Q: What is the target, and where does the binder sit?

A: It is a PqqD family chaperone of lasso peptide biosynthesis from Nocardia, possibly a single domain of it. The binder, a nanobody, sits against its strands, nearby loops and a helical patch.

Q: Here is the target: MDTTTPRPGLSFVRTEYGGVVLDLKQGEYWRLNPVGAEVFASLLAGDAADPVAAVLDRFDVDAVTAQRDVAELVSHLRAVGLVPS

And the starting nanobody: QVQLQESGGGLVQPGSSLRLSCAASGFTFSDYLMHWVRQAPGKGPEWVSIIENGEGFTNYATSVKGRFSISRDNPSKTLYLQMNSLRPEDSAVYYCARKKPGALTRLNGLNIDYRGQGTQVTVSS

In silico complex, binder last:
């Protein structure tokens, strides 16, 4: 099972339009849209989390779309170093 | 067609205030993060400030924090930058900019898909 836990030392703040991730060690600030914020919050919850299920529960989107969007976001989070490779 | 038009720049003395405005058209303004960038002669562009879609997150470059305040009015499709306690090093062309959309976007970067023509701010004694 791939680890998808966000890197330690990040702060996550929900906003009206999604969320913000603060990476104070790298001096980087990131914005997540509403779907992205739910995915990131699910990843923060750790091993039992199911971000695809979280998206399906909260948004009117089909399972294929949710699976693709979650995979794309996790890939992007890894590419920018918010989730370990 | 996306258009961003900055105004409110000028020649002022150190310690003065200016308020920049940016009129947006051609897109759903409230769907986008907006920011100000500036470029002084002979230097690369510098990120100044960013504001989320609504009354959410704002942030500032360290060099302007405490002196500048970003705001937006979504009904009028207008972005603002209140600049107080201006210094000569604030002299630059100031650009209103729209962030490239996406599920994950770097806030304190220059990932811009559109910007305006800019408004000149000159702070000189």
């Amino acid at each position: 099972m791939d680890t998808t836990t966000p890197r330690p030392g990040l702060s996550f703040v929900r906003t009206e339009y999604g969320g913000v991730v603060l990476d104070l060690k790298q001096g980087e600030y990131w914005r997540l849209n509403p779907v992205g914020a739910e995915v990131f919050a699910s990843l923060l919850a750790g091993d039992a989390a199911d971000p695809v299920a979280a998206v399906l529960d909260r948004f009117d989107v089909d399972a294929v779309t949710a699976q693709r969007d979650v995979a794309e976001l996790v890939s992007h989070l890894r590419a920018v170093g918010l989730v370990p490779s | 067609q996306v258009q961003l038009q900055e105004s409110g720049g000028g020649l002022v003395q150190p310690g003065s205030s200016l308020r920049l405005s940016c009129a947006a058209s051609g897109f759903t303004f409230s769907d986008y993060l907006m920011h100000w960038v500036r470029q002084a002669p002979g230097k690369g562009p510098e990120w100044v400030s960013i504001i989320e879609n609504g009354e959410g997150f704002t942030n500032y470059a360290t060099s302007v924090k405490g002196r500048f305040s970003i705001s937006r009015d979504n009904p009028s499709k207008t972005l603002y930058l209140q600049m107080n306690s201006l210094r000569p090093e604030d002299s630059a062309v100031y650009y209103c900019a729209r962030k490239k959309p996406g599920a994950l976007t770097r806030l304190n970067g220059l990932n811009i898909d559109y910007r305006g023509q800019g408004t000149q701010v000159t702070v000189s004694s």

How do they meet?

A: CDR3 pairs with the backbone of target Tyr29, Arg31 and Asn33, while CDR2 meets the loop around target Thr15 and Tyr17. Numbering is sequential along each chain, not an antibody scheme. All structures and binding outcomes are a model's predictions, not measurements.

Q: What happens with p.Glu52Asp and p.Gly54Val?

A: Binder Glu52 hydrogen-bonds to target Thr15, and Gly54 grazes target Tyr17. The variant outperforms the start in silico and becomes the parent sequence, the base for further changes. Asp52 forms a salt bridge with target Arg31, Val54 rests against target Tyr17, and binder Glu55 takes over the Thr15 bond. Either change could account for the gain.

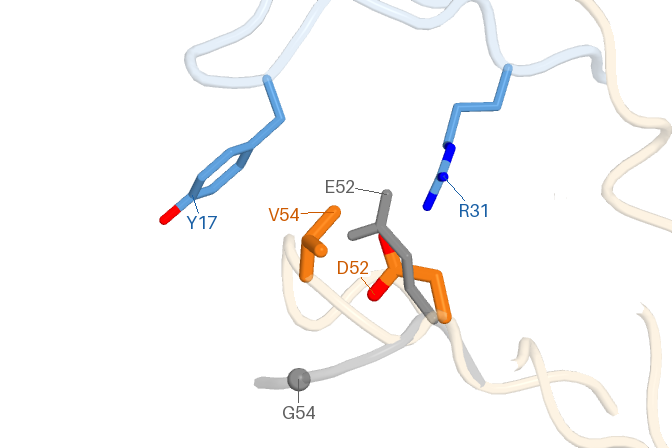
The changes p.Glu52Asp and p.Gly54Val, old binder overlaid on the new pose, with old side chains gray, new ones orange and target Tyr17 and Arg31 blue. The close-ups each come from a single predicted structure, whose polar contacts are dashed; the text follows the consensus of the predictions, so the two can differ.

Q: And p.Val54Gly with p.Asn111Asp?

A: Val54 lies against target Tyr17; Asn111 has no lasting contact. This pair is expected to reduce affinity. Neither new residue holds the target, and binder Glu55 loses its Thr15 bond, suggesting a looser grip on the loop.

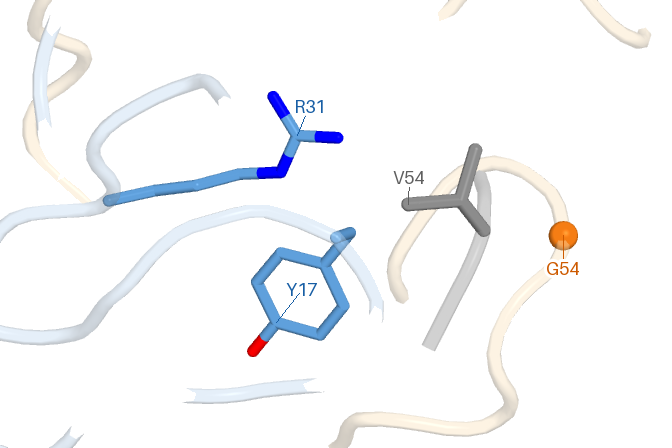
The change p.Val54Gly near target Tyr17 and Arg31.

Q: What about p.Asn59Trp and p.Thr105Phe?

A: Asn59 skims target Tyr29, and Thr105 pairs backbones with target Arg31. The variant underperforms badly in silico. Trp59 makes little contact, Phe105 keeps the pairing and leans on Arg31, and binder Leu104 loses target Leu82. The added bulk may disturb how CDR3 sits.

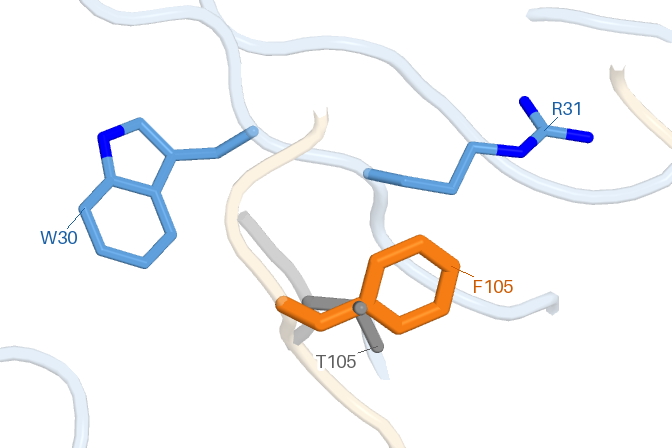
The change p.Thr105Phe beside target Trp30 and Arg31.

Q: How does p.Glu55Pro fare?

A: Glu55 hydrogen-bonds to target Thr15 and touches target Tyr17. The variant is less likely to bind, by the model. Proline only brushes Tyr17, probably lacking the reach to engage this loop.

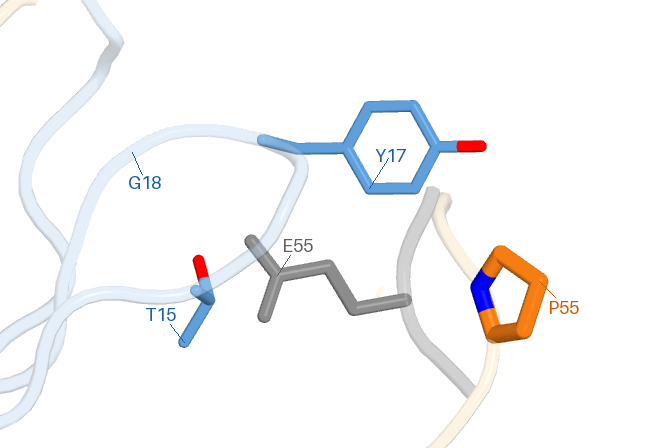
The change p.Glu55Pro near target Thr15 and Tyr17.

Q: And p.Asp52Asn with p.Val54Ser?

A: Asp52 pairs its charge with target Arg31, and Val54 covers target Tyr17. Together the changes are expected to reduce affinity. The salt bridge becomes a neutral hydrogen bond, serine hardly reaches the ring, and binder Glu55 loses its Thr15 bond. Each loss could contribute.

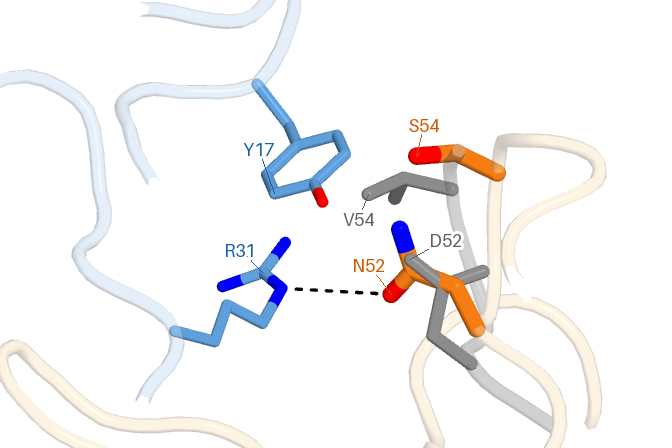
The changes p.Asp52Asn and p.Val54Ser with target Tyr17 and Arg31.

Q: What do p.Arg106Asn and p.Leu107Ile do?

A: Arg106 forms a salt bridge with target Glu28 and lies on target Trp30; Leu107 contacts target Tyr29, Trp30 and Arg31. The variant is much less likely to bind, by the model. Asn106 trades the bridge for a bond to the Tyr29 backbone, and Ile107 loses Trp30. Isoleucine's branching near the backbone may fit poorly, though neither change is isolated.

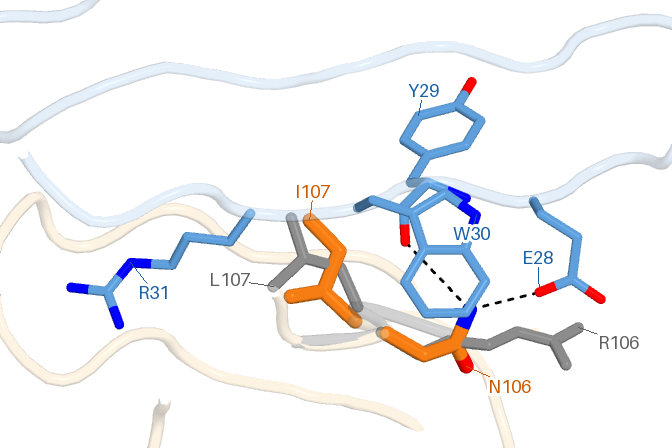
The changes p.Arg106Asn and p.Leu107Ile along target Glu28 to Arg31.

Q: And p.Val54Ile with p.Arg106Pro?

A: Val54 touches target Tyr17, and Arg106 target Glu28 and Trp30. Predicted affinity is about unchanged, so the parent sequence stays. Ile54 keeps Tyr17 and Pro106 keeps Trp30, suggesting that the Glu28 salt bridge is dispensable.

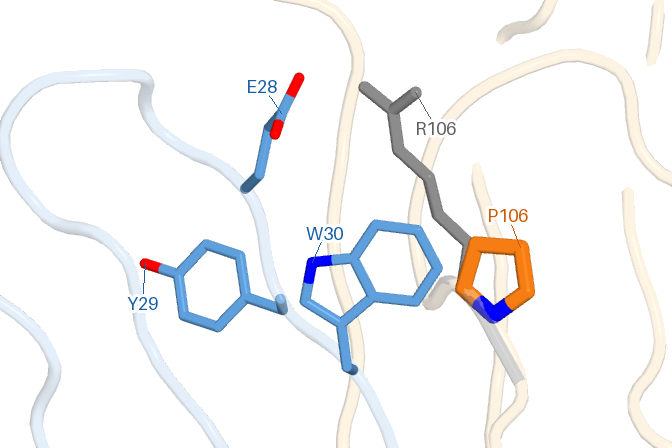
The change p.Arg106Pro beside target Glu28, Tyr29 and Trp30.

Q: What about p.Leu104Ile?

A: Leu104 nestles among target Trp30, Leu32, His76, Leu77 and Leu82. The variant performs comparably in silico and is not kept. Isoleucine exchanges Leu82 for target Leu73, so this largely hydrophobic pocket seems to accept another shape of equal size.

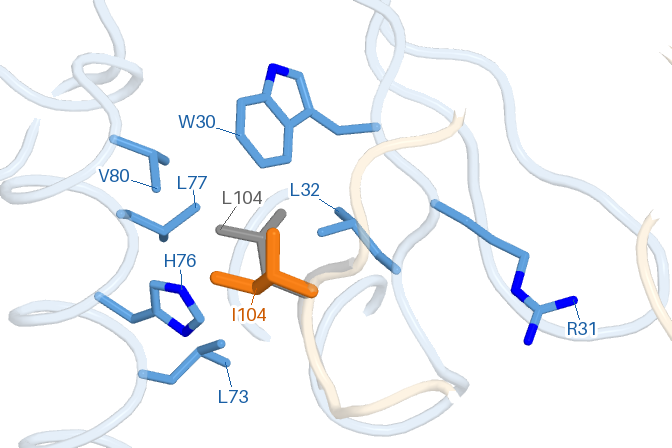
The change p.Leu104Ile among target Trp30, Leu32, Leu73, His76 and Leu77.

Q: And p.Leu104Phe with p.Arg106Ile?

A: Leu104 fills that pocket, while Arg106 contacts target Glu28 and Trp30. The pair is expected to reduce affinity sharply. The model cannot place this binder reliably, so crowding by phenylalanine is only a guess.

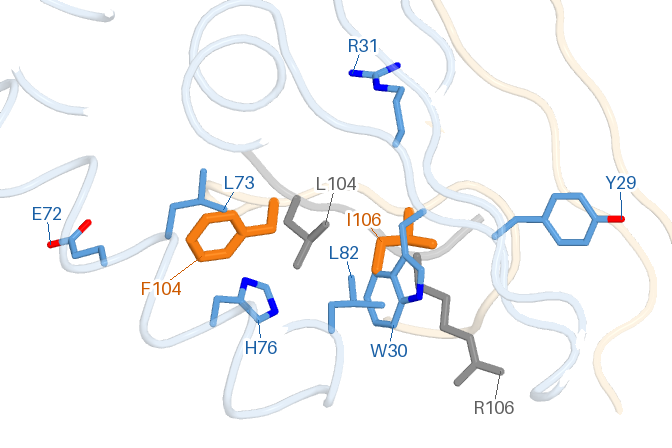
The changes p.Leu104Phe and p.Arg106Ile overlaid on the earlier pose, near target Trp30, Leu73 and His76.

Q: How does p.Asn59Phe fare?

A: Asn59 makes only glancing contact with target Tyr29. The change is expected to enhance affinity and joins the parent sequence. Phe59 packs against Tyr29, and binder Phe57 gains target Thr15. An aromatic ring probably covers the tyrosine better than a small amide does.

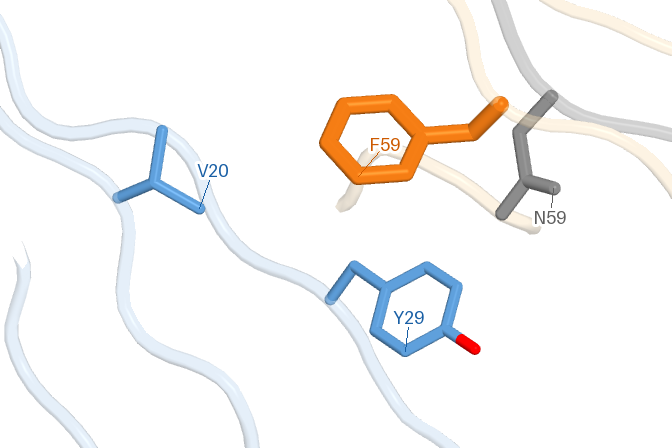
The change p.Asn59Phe near target Val20 and Tyr29.

Q: What of p.Glu55Lys and p.Phe57Leu?

A: Glu55 bonds to target Thr15 and the backbone of target Glu16 and Tyr17; Phe57 touches target Thr15 and Val20. The variant is about as likely to bind, by the model, and is set aside. Lys55 lies along the loop and forms a salt bridge with Glu16, perhaps offsetting the lost bonds, while Leu57 retains only Thr15.

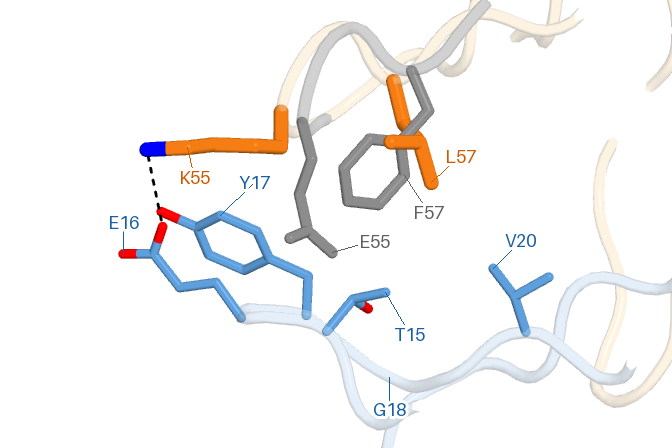
The changes p.Glu55Lys and p.Phe57Leu with target Thr15, Glu16, Tyr17 and Val20.

Q: And p.Ala103Pro with p.Leu107Phe?

A: Ala103 pairs backbones with target Asn33, and Leu107 with target Tyr29. The variant roughly ties in silico, leaving the parent sequence in place. Both bonds persist, and Phe107 adds target Val20 to leucine's contacts, so there appears to be room for a ring.

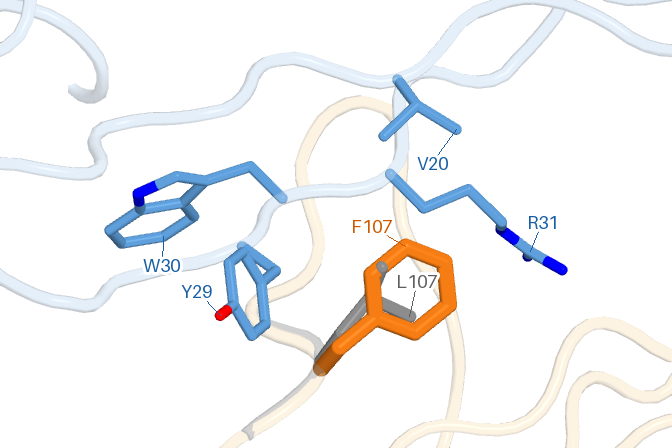
The change p.Leu107Phe among target Val20, Tyr29, Trp30 and Arg31.

Q: What about p.Phe57Ile and p.Lys99Thr?

A: Phe57 rests on target Thr15 and Val20; Lys99 has no stable partner on the target. This variant is more likely to bind, by the model, and becomes the parent sequence. Ile57 keeps only Thr15, and Thr99 gains no lasting contact, so the contacts do not explain the improvement.

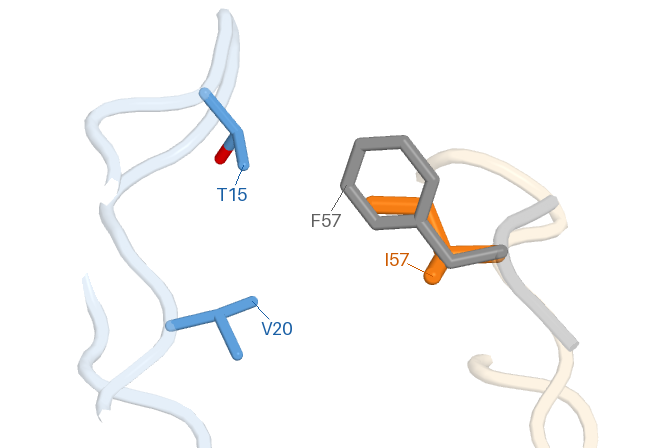
The change p.Phe57Ile beside target Thr15 and Val20.

Q: And p.Arg106Tyr with p.Leu107Pro?

A: Arg106 and Leu107 together span target Glu28 to Arg31. In silico the variant underperforms severely, with no dependable pose. Proline lacks a backbone amide hydrogen and may break the pairing with target Tyr29, although Tyr106 could also contribute.

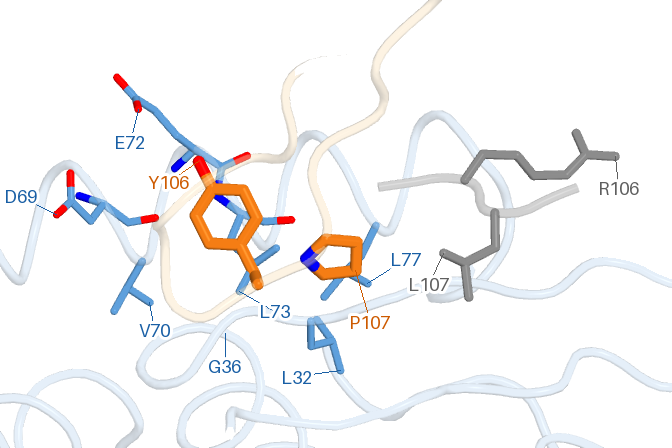
The changes p.Arg106Tyr and p.Leu107Pro overlaid on the earlier pose, with target Leu32, Leu73 and Leu77.

Q: What do p.Leu33Phe and p.Leu107Met do?

A: Binder Leu33 grazes target Arg31, and Leu107 lies across target Tyr29 to Arg31. Expected affinity stays similar, and neither is kept. Met107 preserves leucine's contacts. Phe33 and binder Glu55 engage Arg31 as binder Asn53 releases it, possibly an even trade.

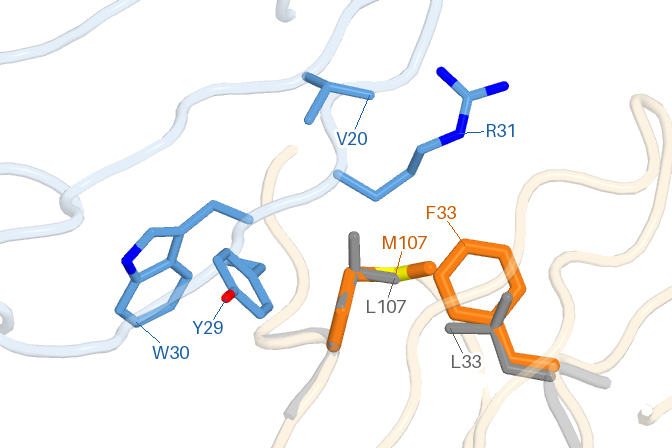
The changes p.Leu33Phe and p.Leu107Met near target Tyr29, Trp30 and Arg31.

Q: And p.Asn53His with p.Glu55Asp?

A: Asn53 hydrogen-bonds to target Arg31, and Glu55 to the target's Thr15 loop. The variant underperforms in silico. His53 loses contact, while the shorter Asp55 keeps Thr15 but drops the backbone bonds and sits near target Glu16. Lost bonds and charge repulsion are both plausible causes.

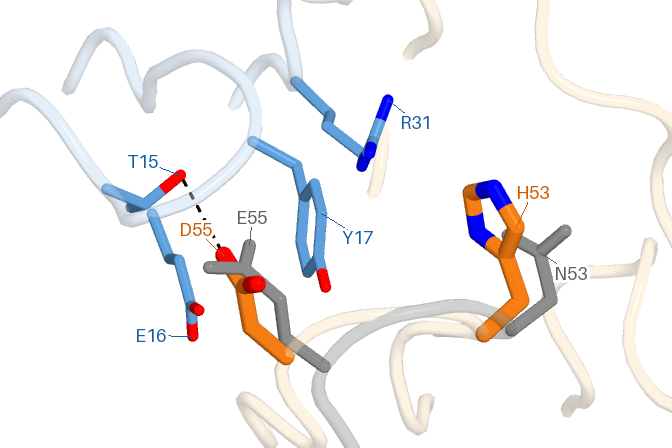
The changes p.Asn53His and p.Glu55Asp with target Thr15, Glu16, Tyr17 and Arg31.

Q: How does p.Asn108Phe fare?

A: Asn108 hydrogen-bonds to the backbone of target Gly27 and Tyr29. This change alone is expected to reduce affinity greatly, and no trustworthy pose emerges. Phenylalanine's side chain cannot make those bonds and may be too large.

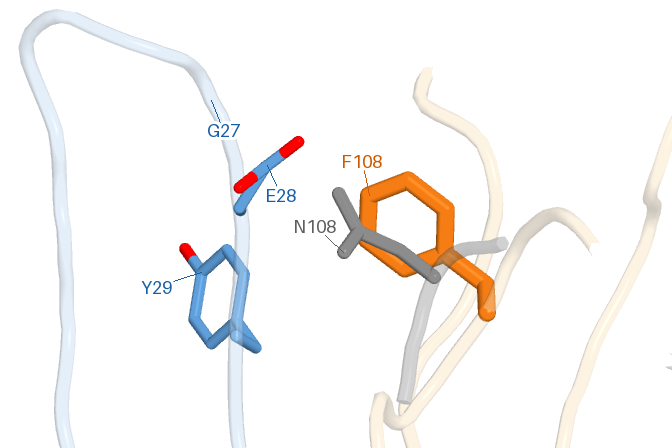
The change p.Asn108Phe near target Gly27, Glu28 and Tyr29.

Q: What about p.Leu33Gln and p.Glu55Gln?

A: Binder Leu33 lightly touches target Arg31, and Glu55 bonds to target Thr15, Glu16 and Tyr17. By the model, the variant is far less likely to bind. Gln33 remains marginal; Gln55 still lies along the loop but bonds only to Glu16. Lost bonds may matter, but the contacts hardly explain so large a drop.

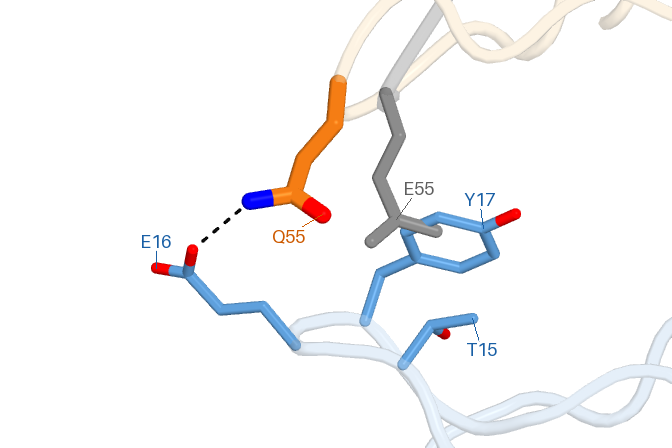
The change p.Glu55Gln beside target Thr15, Glu16 and Tyr17.

Q: And p.Pro101Ala with p.Leu104Val?

A: Pro101 skims target Arg31, and Leu104 occupies the hydrophobic pocket. The pair underperforms in silico. Ala101 still skims Arg31, but Val104 loses target His76 and Leu82. Valine probably underfills the pocket, and removing proline might also loosen CDR3.

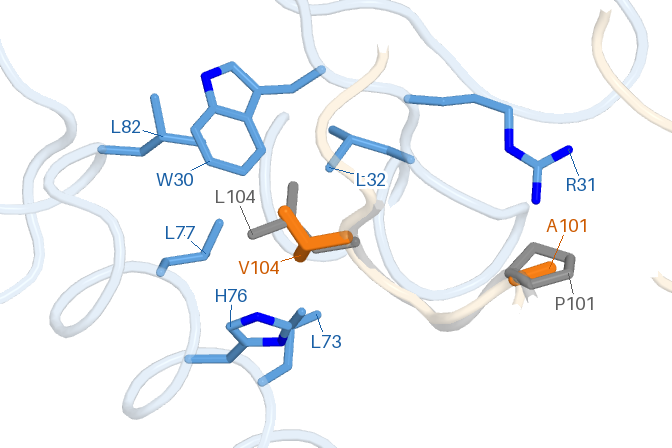
The changes p.Pro101Ala and p.Leu104Val with target Trp30, Arg31, His76 and Leu82.

Q: Which design is best overall?

A: The one carrying p.Glu52Asp, p.Gly54Val, p.Phe57Ile, p.Asn59Phe and p.Lys99Thr, which far outperforms the start in silico and has a confidently predicted interface. Its sequence is: QVQLQESGGGLVQPGSSLRLSCAASGFTFSDYLMHWVRQAPGKGPEWVSIIDNVEGITFYATSVKGRFSISRDNPSKTLYLQMNSLRPEDSAVYYCARTKPGALTRLNGLNIDYRGQGTQVTVSS

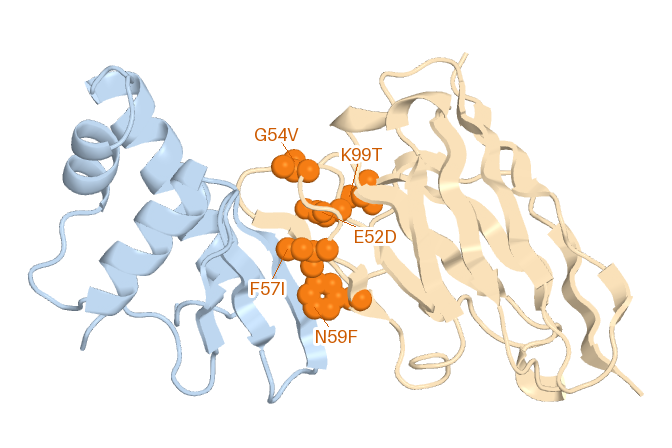
The final complex, target pale blue and binder pale orange, with side chains that differ from the start as orange spheres.

Q: So what does this target want from a binder?

A: The predictions favor a CDR3 whose backbone at 103, 105 and 107 pairs with target Asn33, Arg31 and Tyr29. They favor leucine or isoleucine at 104 for the pocket, leucine, methionine or phenylalanine at 107, and asparagine at 108 to bond to the target backbone. The charge at 106 appears optional.

In CDR2, they favor Asp52 and Asn53 against target Arg31, valine or isoleucine at 54 on target Tyr17, a long charged residue at 55 along that loop, and phenylalanine at 59 on target Tyr29. Binder Ile57 and Thr99 are supported only as a pair.

The clearest things to avoid are phenylalanine at 108 and proline at 55. Paired changes, where blame is less certain, also argue against glycine or serine at 54, valine or phenylalanine at 104, isoleucine or proline at 107, glutamine at both 33 and 55, and tryptophan at 59 with phenylalanine at 105.